Client: What are we starting from?

Consultant: The target is a bacterial PqqD family protein. Every structure and outcome we discuss comes from computational prediction and evaluation of the interface, not from measurement.

Client: Here is the target sequence: MSTPNEAPSLETAYRPRAELQSTVMEGEAVIVDLKSNLYFTLNATGTLVWETLERGAPLREAVARLQEHFEVTEAQARADVESLAKELLSSGLIHPRAD

And the starting nanobody, numbered sequentially along its chain: QVQLQESGGGTVQPGGSLKLSCSAAPELFSRLKLDGWFRQAPGQEREFVAGIISNGLLAYYADSVKGRFTISRDNAMNAVYLQMNSVKAEDTAVYYCAARDPLDRRRDPLGAKYWGQGTQVTVSS

Structure prediction before any mutation:
């Protein structure tokens, strides 16, 4: 069990909170969280990460997917995935798969 | 000390558009997390409007501005922008950009250490 305030682990699988409403419009995800009354958008890179999380795959798979679809180094892809996952955790949009 | 500069405020008609900018000196921009917009109407507490993470992958908005406002970030210009479309009378407020101290360990929008002076947006017919 990991805490939401620590750096996310690339070996951990995360999943979206079940009550979220999400859709992809023009390759960019939109997420509505009625519990917090917040509306979230992800750009193309962030959407690819989100889709990996929806499949229940570990974060390291998101890093691999970014490298397959974008011209980024592994270091940049890892930094982007870690930063995004941290914000998604702190915003309550994802949680570790431990249920 | 004022380290953030908001600009772009003014008077706009309902249904109109306005673009706000927030910038800092390049060295401050790289150190501070210049991440979001808040607003305060007369007699009300300051409320969150929109935020964006430093790499730009995720943006988030208060429900009251959903679909009407867009936050964006331009690291080359050391600036964060708030594009306000389809404005309503309820959007009348002073708009502030906020930055967090990178040493702040907690998510706490009310704990941001740096605010700009604010820029007035007035929606009137």
């Amino acid at each position: 069990m990991s805490t939401p305030n620590e750096a996310p682990s690339l070996e951990t699988a995360y999943r979206p909170r079940a009550e979220l409403q999400s859709t992809v419009m023009e390759g960019e995800a939109v997420i509505v969280d009625l519990k917090s009354n917040l509306y979230f958008t992800l750009n193309a890179t962030g959407t690819l990460v989100w889709e990996t999380l929806e499949r229940g795959a570990p974060l390291r798979e998101a890093v691999a997917r970014l490298q397959e679809h974008f011209e980024v180094t592994e270091a940049q892809a890892r930094a982007d995935v870690e930063s995004l996952a941290k914000e998604l955790l702190s915003s309550g949009l994802i949680h570790p798969r431990a249920d | 000390q004022v380290q953030l500069q908001e600009s772009g405020g003014g008077t706009v008609q309902p249904g109109g558009s306005l673009k706000l900018s927030c910038s800092a000196a390049p060295e401050l921009f790289s150190r501070l997390k210049l991440d979001g917009w808040f607003r305060q109407a007369p007699g009300q507490e300051r409320e969150f409007v929109a935020g964006i993470i430093s790499n730009g992958l995720l943006a988030y908005y208060a429900d009251s501005v959903k679909g009407r406002f867009t936050i964006s970030r331009d690291n080359a210009m050391n600036a964060v922008y708030l594009q306000m479309n389809s404005v309503k009378a309820e959007d009348t407020a002073v708009y502030y950009c906020a930055a967090r101290d990178p040493l702040d360990r907690r998510r706490d929008p009310l704990g941001a250490k740096y605010w700009g002076q604010g820029t007035q947006v007035t929606v009137s017919s």

How does it sit?

Consultant: Binder Leu57, Ala59, Tyr61 and Asp63 form backbone hydrogen bonds with target Asn43, Thr41, Tyr39 and Asn37, respectively, along an exposed strand edge. Beside this, the binder's CDR2 loop rests against the target's helices.

Client: What about lysine in place of Ile53, leucine in place of Asn55, arginine in place of Gly56 and histidine in place of Tyr60?

Consultant: Ile53 packs against target Leu84 and Glu87, Asn55 hydrogen-bonds to Asp80, Gly56 grazes Asn43, and Tyr60 contacts Phe40. This design is a much poorer predicted binder than the start, with no reliable pose. Losing hydrophobic packing may contribute.

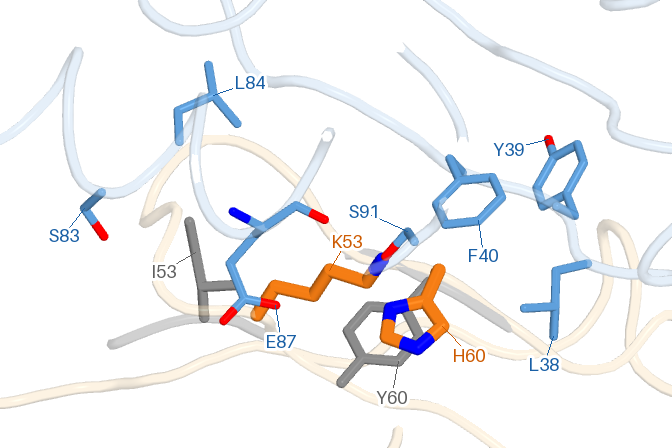
Lys53 and His60 overlaid near target Phe40, Leu84 and Glu87, with old side chains gray, new ones orange and target residues blue. The close-ups each come from a single predicted structure, whose polar contacts are dashed; the text follows the consensus of the predictions, so the two can differ.

Client: Aspartate in place of Asn55, threonine in place of Gly56, histidine in place of Leu57 and glutamine in place of Leu58?

Consultant: Leu57 lies against target Thr45, Gly46 and Leu84, and Leu58 against Phe40, Leu42, Leu84 and Leu88. The result is a far poorer predicted binder, its placement uncertain. Polar groups probably suit this oily patch badly.

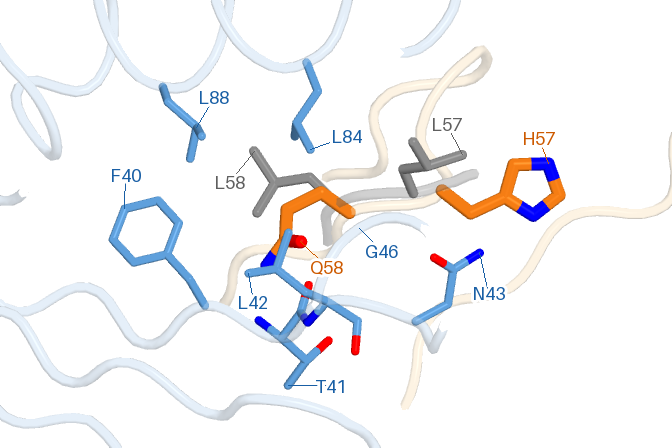
His57 and Gln58 overlaid near target Phe40, Leu42 and Leu84.

Client: Leucine in place of Gly56, isoleucine in place of Leu57, phenylalanine in place of Leu58 and tyrosine in place of Arg107?

Consultant: The leucines cover that patch and Gly56 borders it; Arg107, in CDR3, has no lasting contact. This is a much poorer predicted binder, without a dependable pose. The loop stays hydrophobic, so shape may matter too.

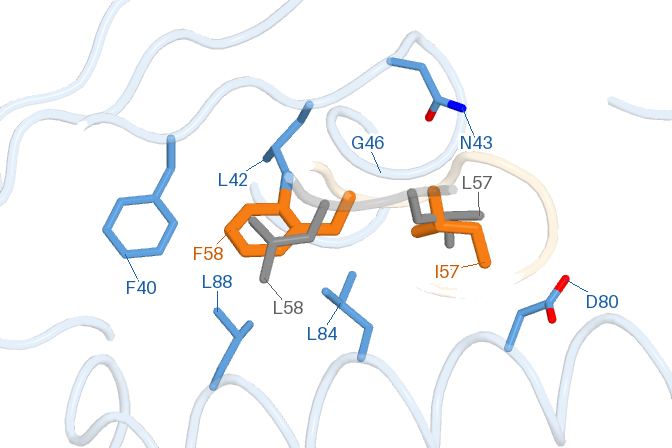
Phe58 and Ile57 near target Phe40, Leu42 and Leu84.

Client: Lysine in place of Asn55, phenylalanine in place of Leu57, alanine in place of Leu58 and tryptophan in place of Arg106?

Consultant: Asn55 bonds to target Asp80, both leucines meet Leu84, and Arg106 has no steady partner. We get a far poorer predicted binder with no settled position. Alanine may leave the patch underfilled.

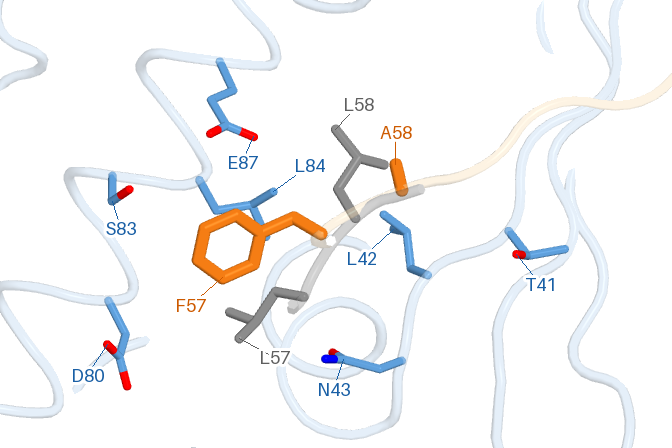
Phe57 and Ala58 near target Leu42, Asp80 and Leu84.

Client: Methionine in place of Leu57 and lysine in place of Arg105?

Consultant: Of these, only Leu57 steadily touches the target, around Thr45, Gly46 and Leu84. This design is a better predicted binder and becomes the running best. Met57 keeps the backbone bond and adds packing against target Asn43 and Asp80, plausibly through its longer, flexible side chain. Lys105 makes no steady contact, though neither change is isolated.

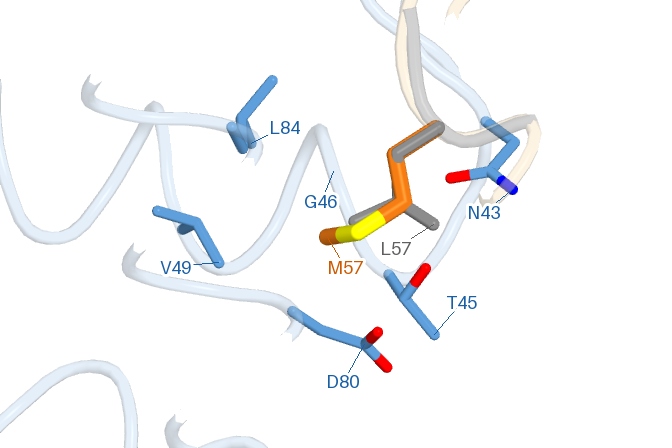
Met57 near target Asn43, Thr45, Asp80 and Leu84.

Client: Glutamate in place of Lys33 and glycine in place of Asp108?

Consultant: Neither old residue holds on to the target. It is a comparable predicted binder, so the running best stays. The replacements gain no contacts, and binder Asp63 loses its backbone bond to target Asn37 without evident cost.

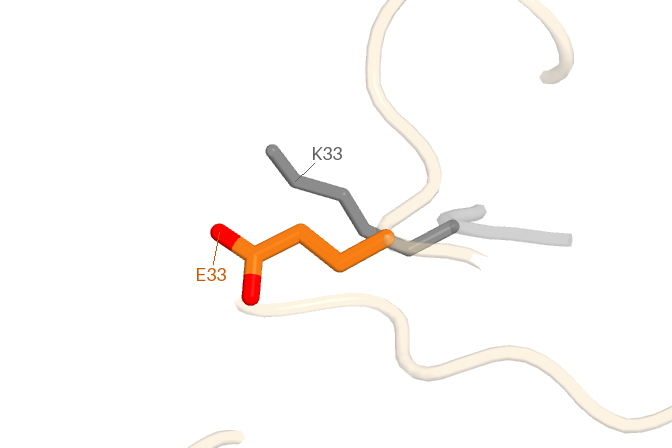
Glu33 in place of lysine, with no target residue close enough to draw.

Client: Glutamine in place of Gly56, serine in place of Met57, tyrosine in place of Ala59 and valine in place of Tyr60?

Consultant: The backbones of Gly56 and Met57 now both bond to target Asn43; Ala59 pairs with Thr41, and Tyr60 contacts Phe40. This makes a much poorer predicted binder that cannot be placed reliably. Serine and valine probably surrender packing.

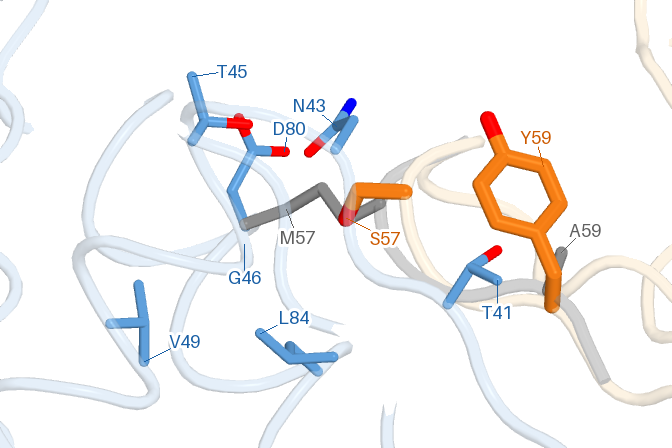
Ser57 and Tyr59 overlaid near target Thr41, Asn43 and Leu84.

Client: Proline in place of Leu58 and arginine in place of Tyr60?

Consultant: Both old residues lean on target Phe40, and Leu58 now also reaches Glu87. It is a far poorer predicted binder, with an unresolved pose. Proline could distort the pairing strand, while arginine puts charge beside a hydrophobic surface.

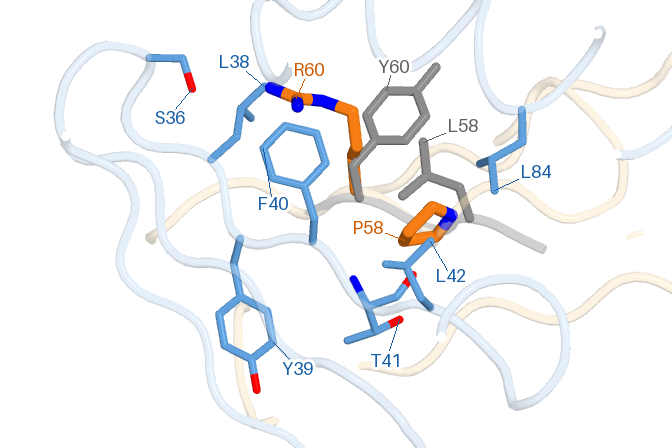
Pro58 and Arg60 overlaid near target Phe40, Leu42 and Leu84.

Client: Tyrosine in place of Asn55, histidine in place of both Met57 and Leu58, and isoleucine in place of Ala59?

Consultant: Asn55 now only skims target Asp80 and Ser83; the others supply the central packing and backbone pairing. Here is a much poorer predicted binder, lacking a trustworthy pose. Rigid, polar histidines may fit badly around target Leu84.

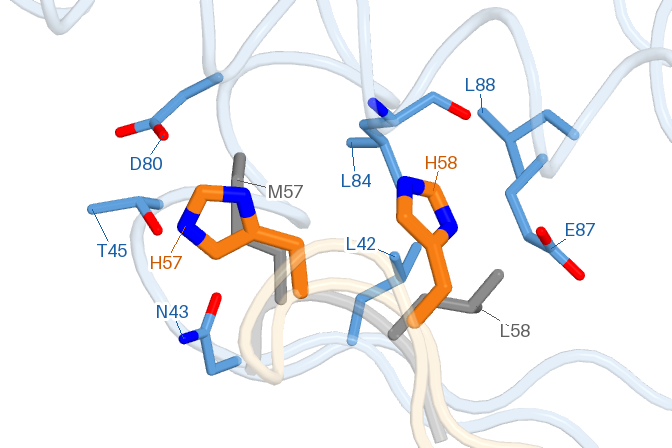
His57 and His58 overlaid near target Leu42, Asp80 and Leu84.

Client: Glutamate in place of Lys33, valine in place of Leu34, serine in place of Ala59 and asparagine in place of Lys105?

Consultant: Only Ala59 has a steady partner, target Thr41. The design is a better predicted binder, and all these changes enter the running best. Ser59 retains the backbone bond, Val34 brushes target Glu87, and binder Arg100 gains a salt bridge to Glu87. That bridge may outweigh the repulsion from Glu33, now also near Glu87.

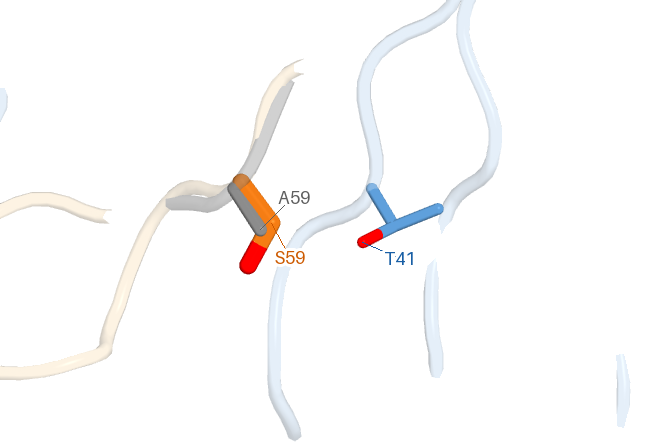
Ser59 beside target Thr41.

Client: Aspartate in place of Gly56 and serine in place of Leu58?

Consultant: Gly56 bonds to target Asn43, and Leu58 fills the hydrophobic patch. This yields a far poorer predicted binder with no clear pose. Serine probably cannot fill that space, and the loop may need glycine's backbone freedom.

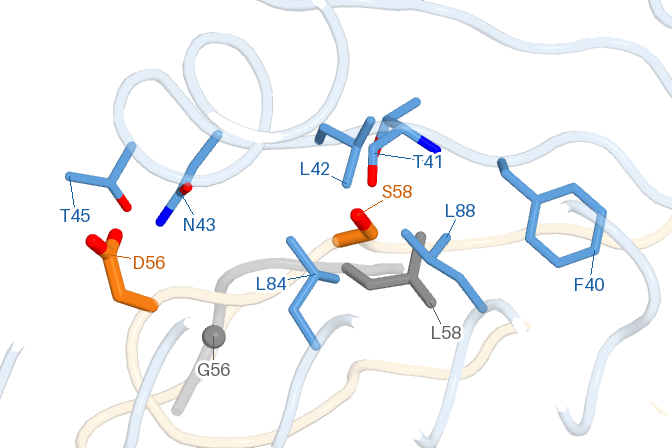
Ser58 and Asp56 overlaid near target Phe40, Asn43 and Leu84.

Client: Lysine in place of Ile53, aspartate in place of Asn55, phenylalanine in place of Leu58 and proline in place of Ser59?

Consultant: Ile53 and Leu58 pack against target Leu84 and Glu87, Asn55 grazes that helix, and Ser59 pairs with Thr41. It is a much poorer predicted binder, its docking uncertain. Proline lacks an amide hydrogen, which could disrupt strand pairing.

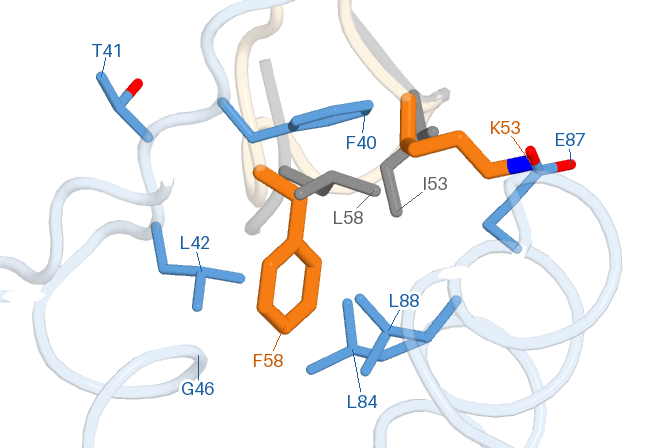
Phe58 and Lys53 overlaid near target Phe40, Leu84 and Glu87.

Client: Alanine in place of both Ser54 and Ser59, glutamate in place of Arg106 and asparagine in place of Lys113?

Consultant: Only Ser59 engages the target, at Thr41. This is an about equally good predicted binder, and nothing carries forward. Ala59 makes the same backbone bond, suggesting serine's hydroxyl is dispensable; the others gain no contacts.

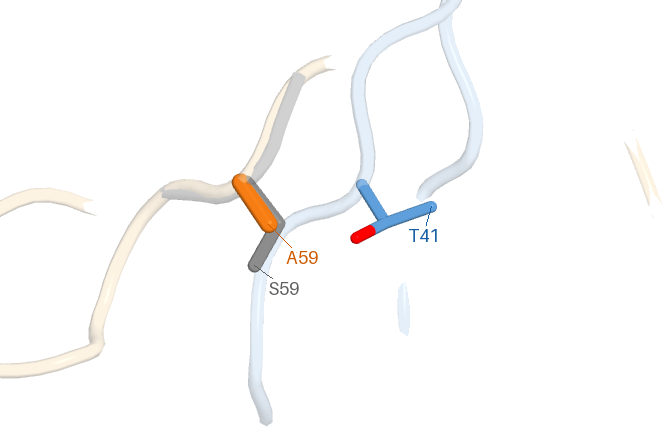
Ala59 beside target Thr41.

Client: Tyrosine in place of Ile53, phenylalanine in place of both Gly56 and Leu58, and tryptophan in place of Ser59?

Consultant: Ile53 and Leu58 meet target Leu84, while Gly56 and Ser59 bond to Asn43 and Thr41. The outcome is a far poorer predicted binder without a credible pose. So many rings probably crowd the interface.

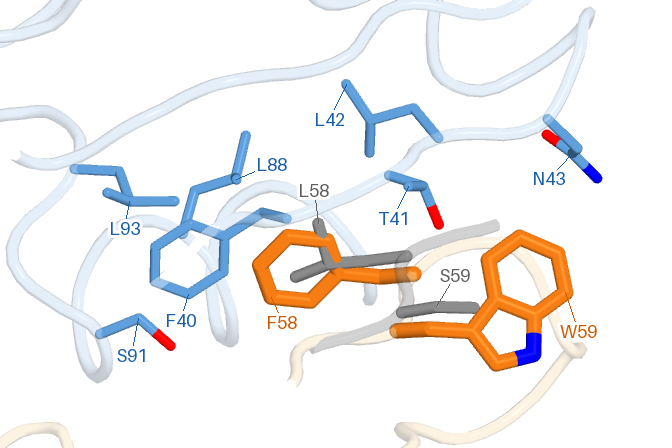
Phe58 and Trp59 near target Phe40, Thr41 and Leu88.

Client: Lysine in place of Asn105 and glycine in place of Asp108?

Consultant: Both old residues lack steady target contacts. It is a similar predicted binder, leaving the running best unchanged. The replacements make none either, which likely explains it.

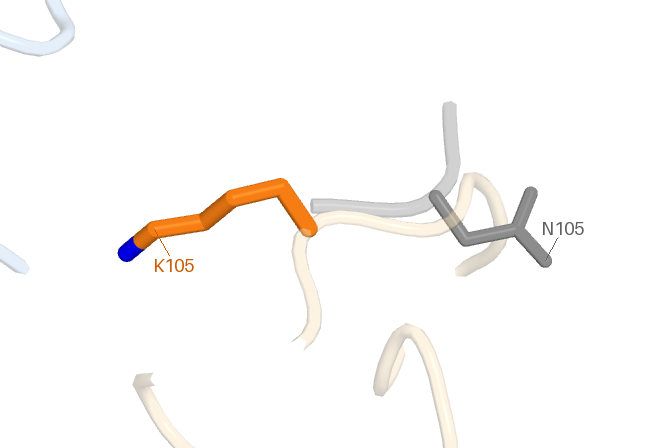
Lys105 with the old binder overlaid and no target residue close enough to draw.

Client: Asparagine in place of Asp35, glutamate in place of Arg106, glycine in place of Asp108 and phenylalanine in place of Ala112?

Consultant: None of the old residues steadily touches the target. This is a better predicted binder and the new running best. Gly108 grazes target Ser90, and binder Glu33 now packs against target Lys86. The other new residues make no steady contact, so the effect may be indirect, and no single change earns the credit.

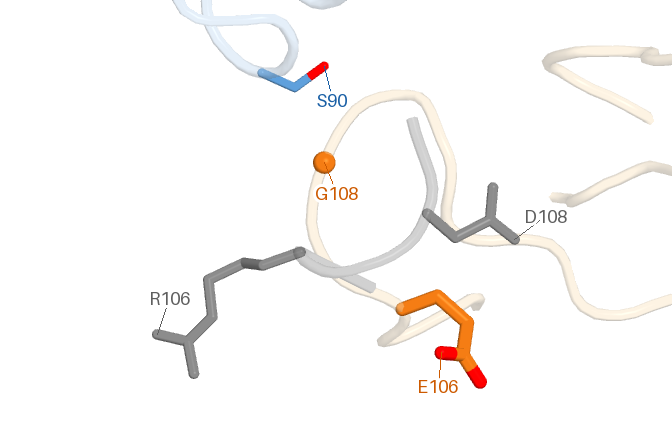
Gly108 and Glu106 near target Ser90, with the old binder overlaid.

Client: Which design is best overall?

Consultant: That one, a far better predicted binder than the start, with a confidently modelled interface: QVQLQESGGGTVQPGGSLKLSCSAAPELFSRLEVNGWFRQAPGQEREFVAGIISNGMLSYYADSVKGRFTISRDNAMNAVYLQMNSVKAEDTAVYYCAARDPLDNERGPLGFKYWGQGTQVTVSS

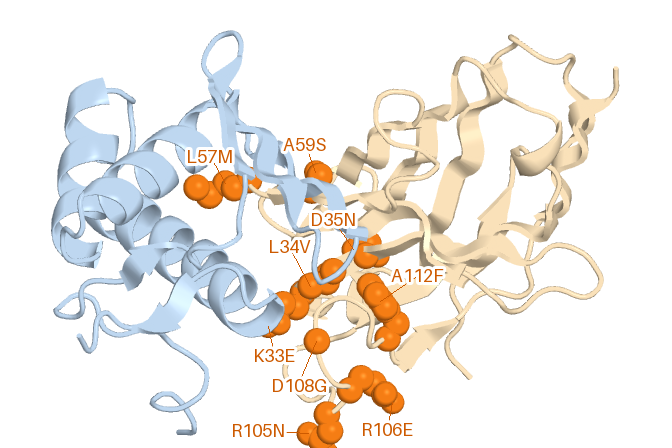
The final complex, target pale blue and binder pale orange, with changed side chains as orange spheres.

Client: So what does this target want?

Consultant: The predictions favor backbone pairing with target Asn43, Thr41 and Tyr39 through binder positions 57, 59 and 61, with a small alanine or serine at 59. They favor flexible, hydrophobic Met57 and aliphatic Ile53 and Leu58 around target Leu84, aromatic Tyr60 against Phe40, and glycine at 56. At the rim, binder Phe48, Pro109 and Leu110 pack against target Leu38, while Glu33 and Arg100 form salt bridges with target Lys86 and Glu87, respectively.

They disfavor proline in the pairing strand and polar, tiny or aromatic replacements at 57 and 58. Every design replacing Gly56 or Leu58 is a far poorer predicted binder, although those changes always come with others, so individual blame remains an inference.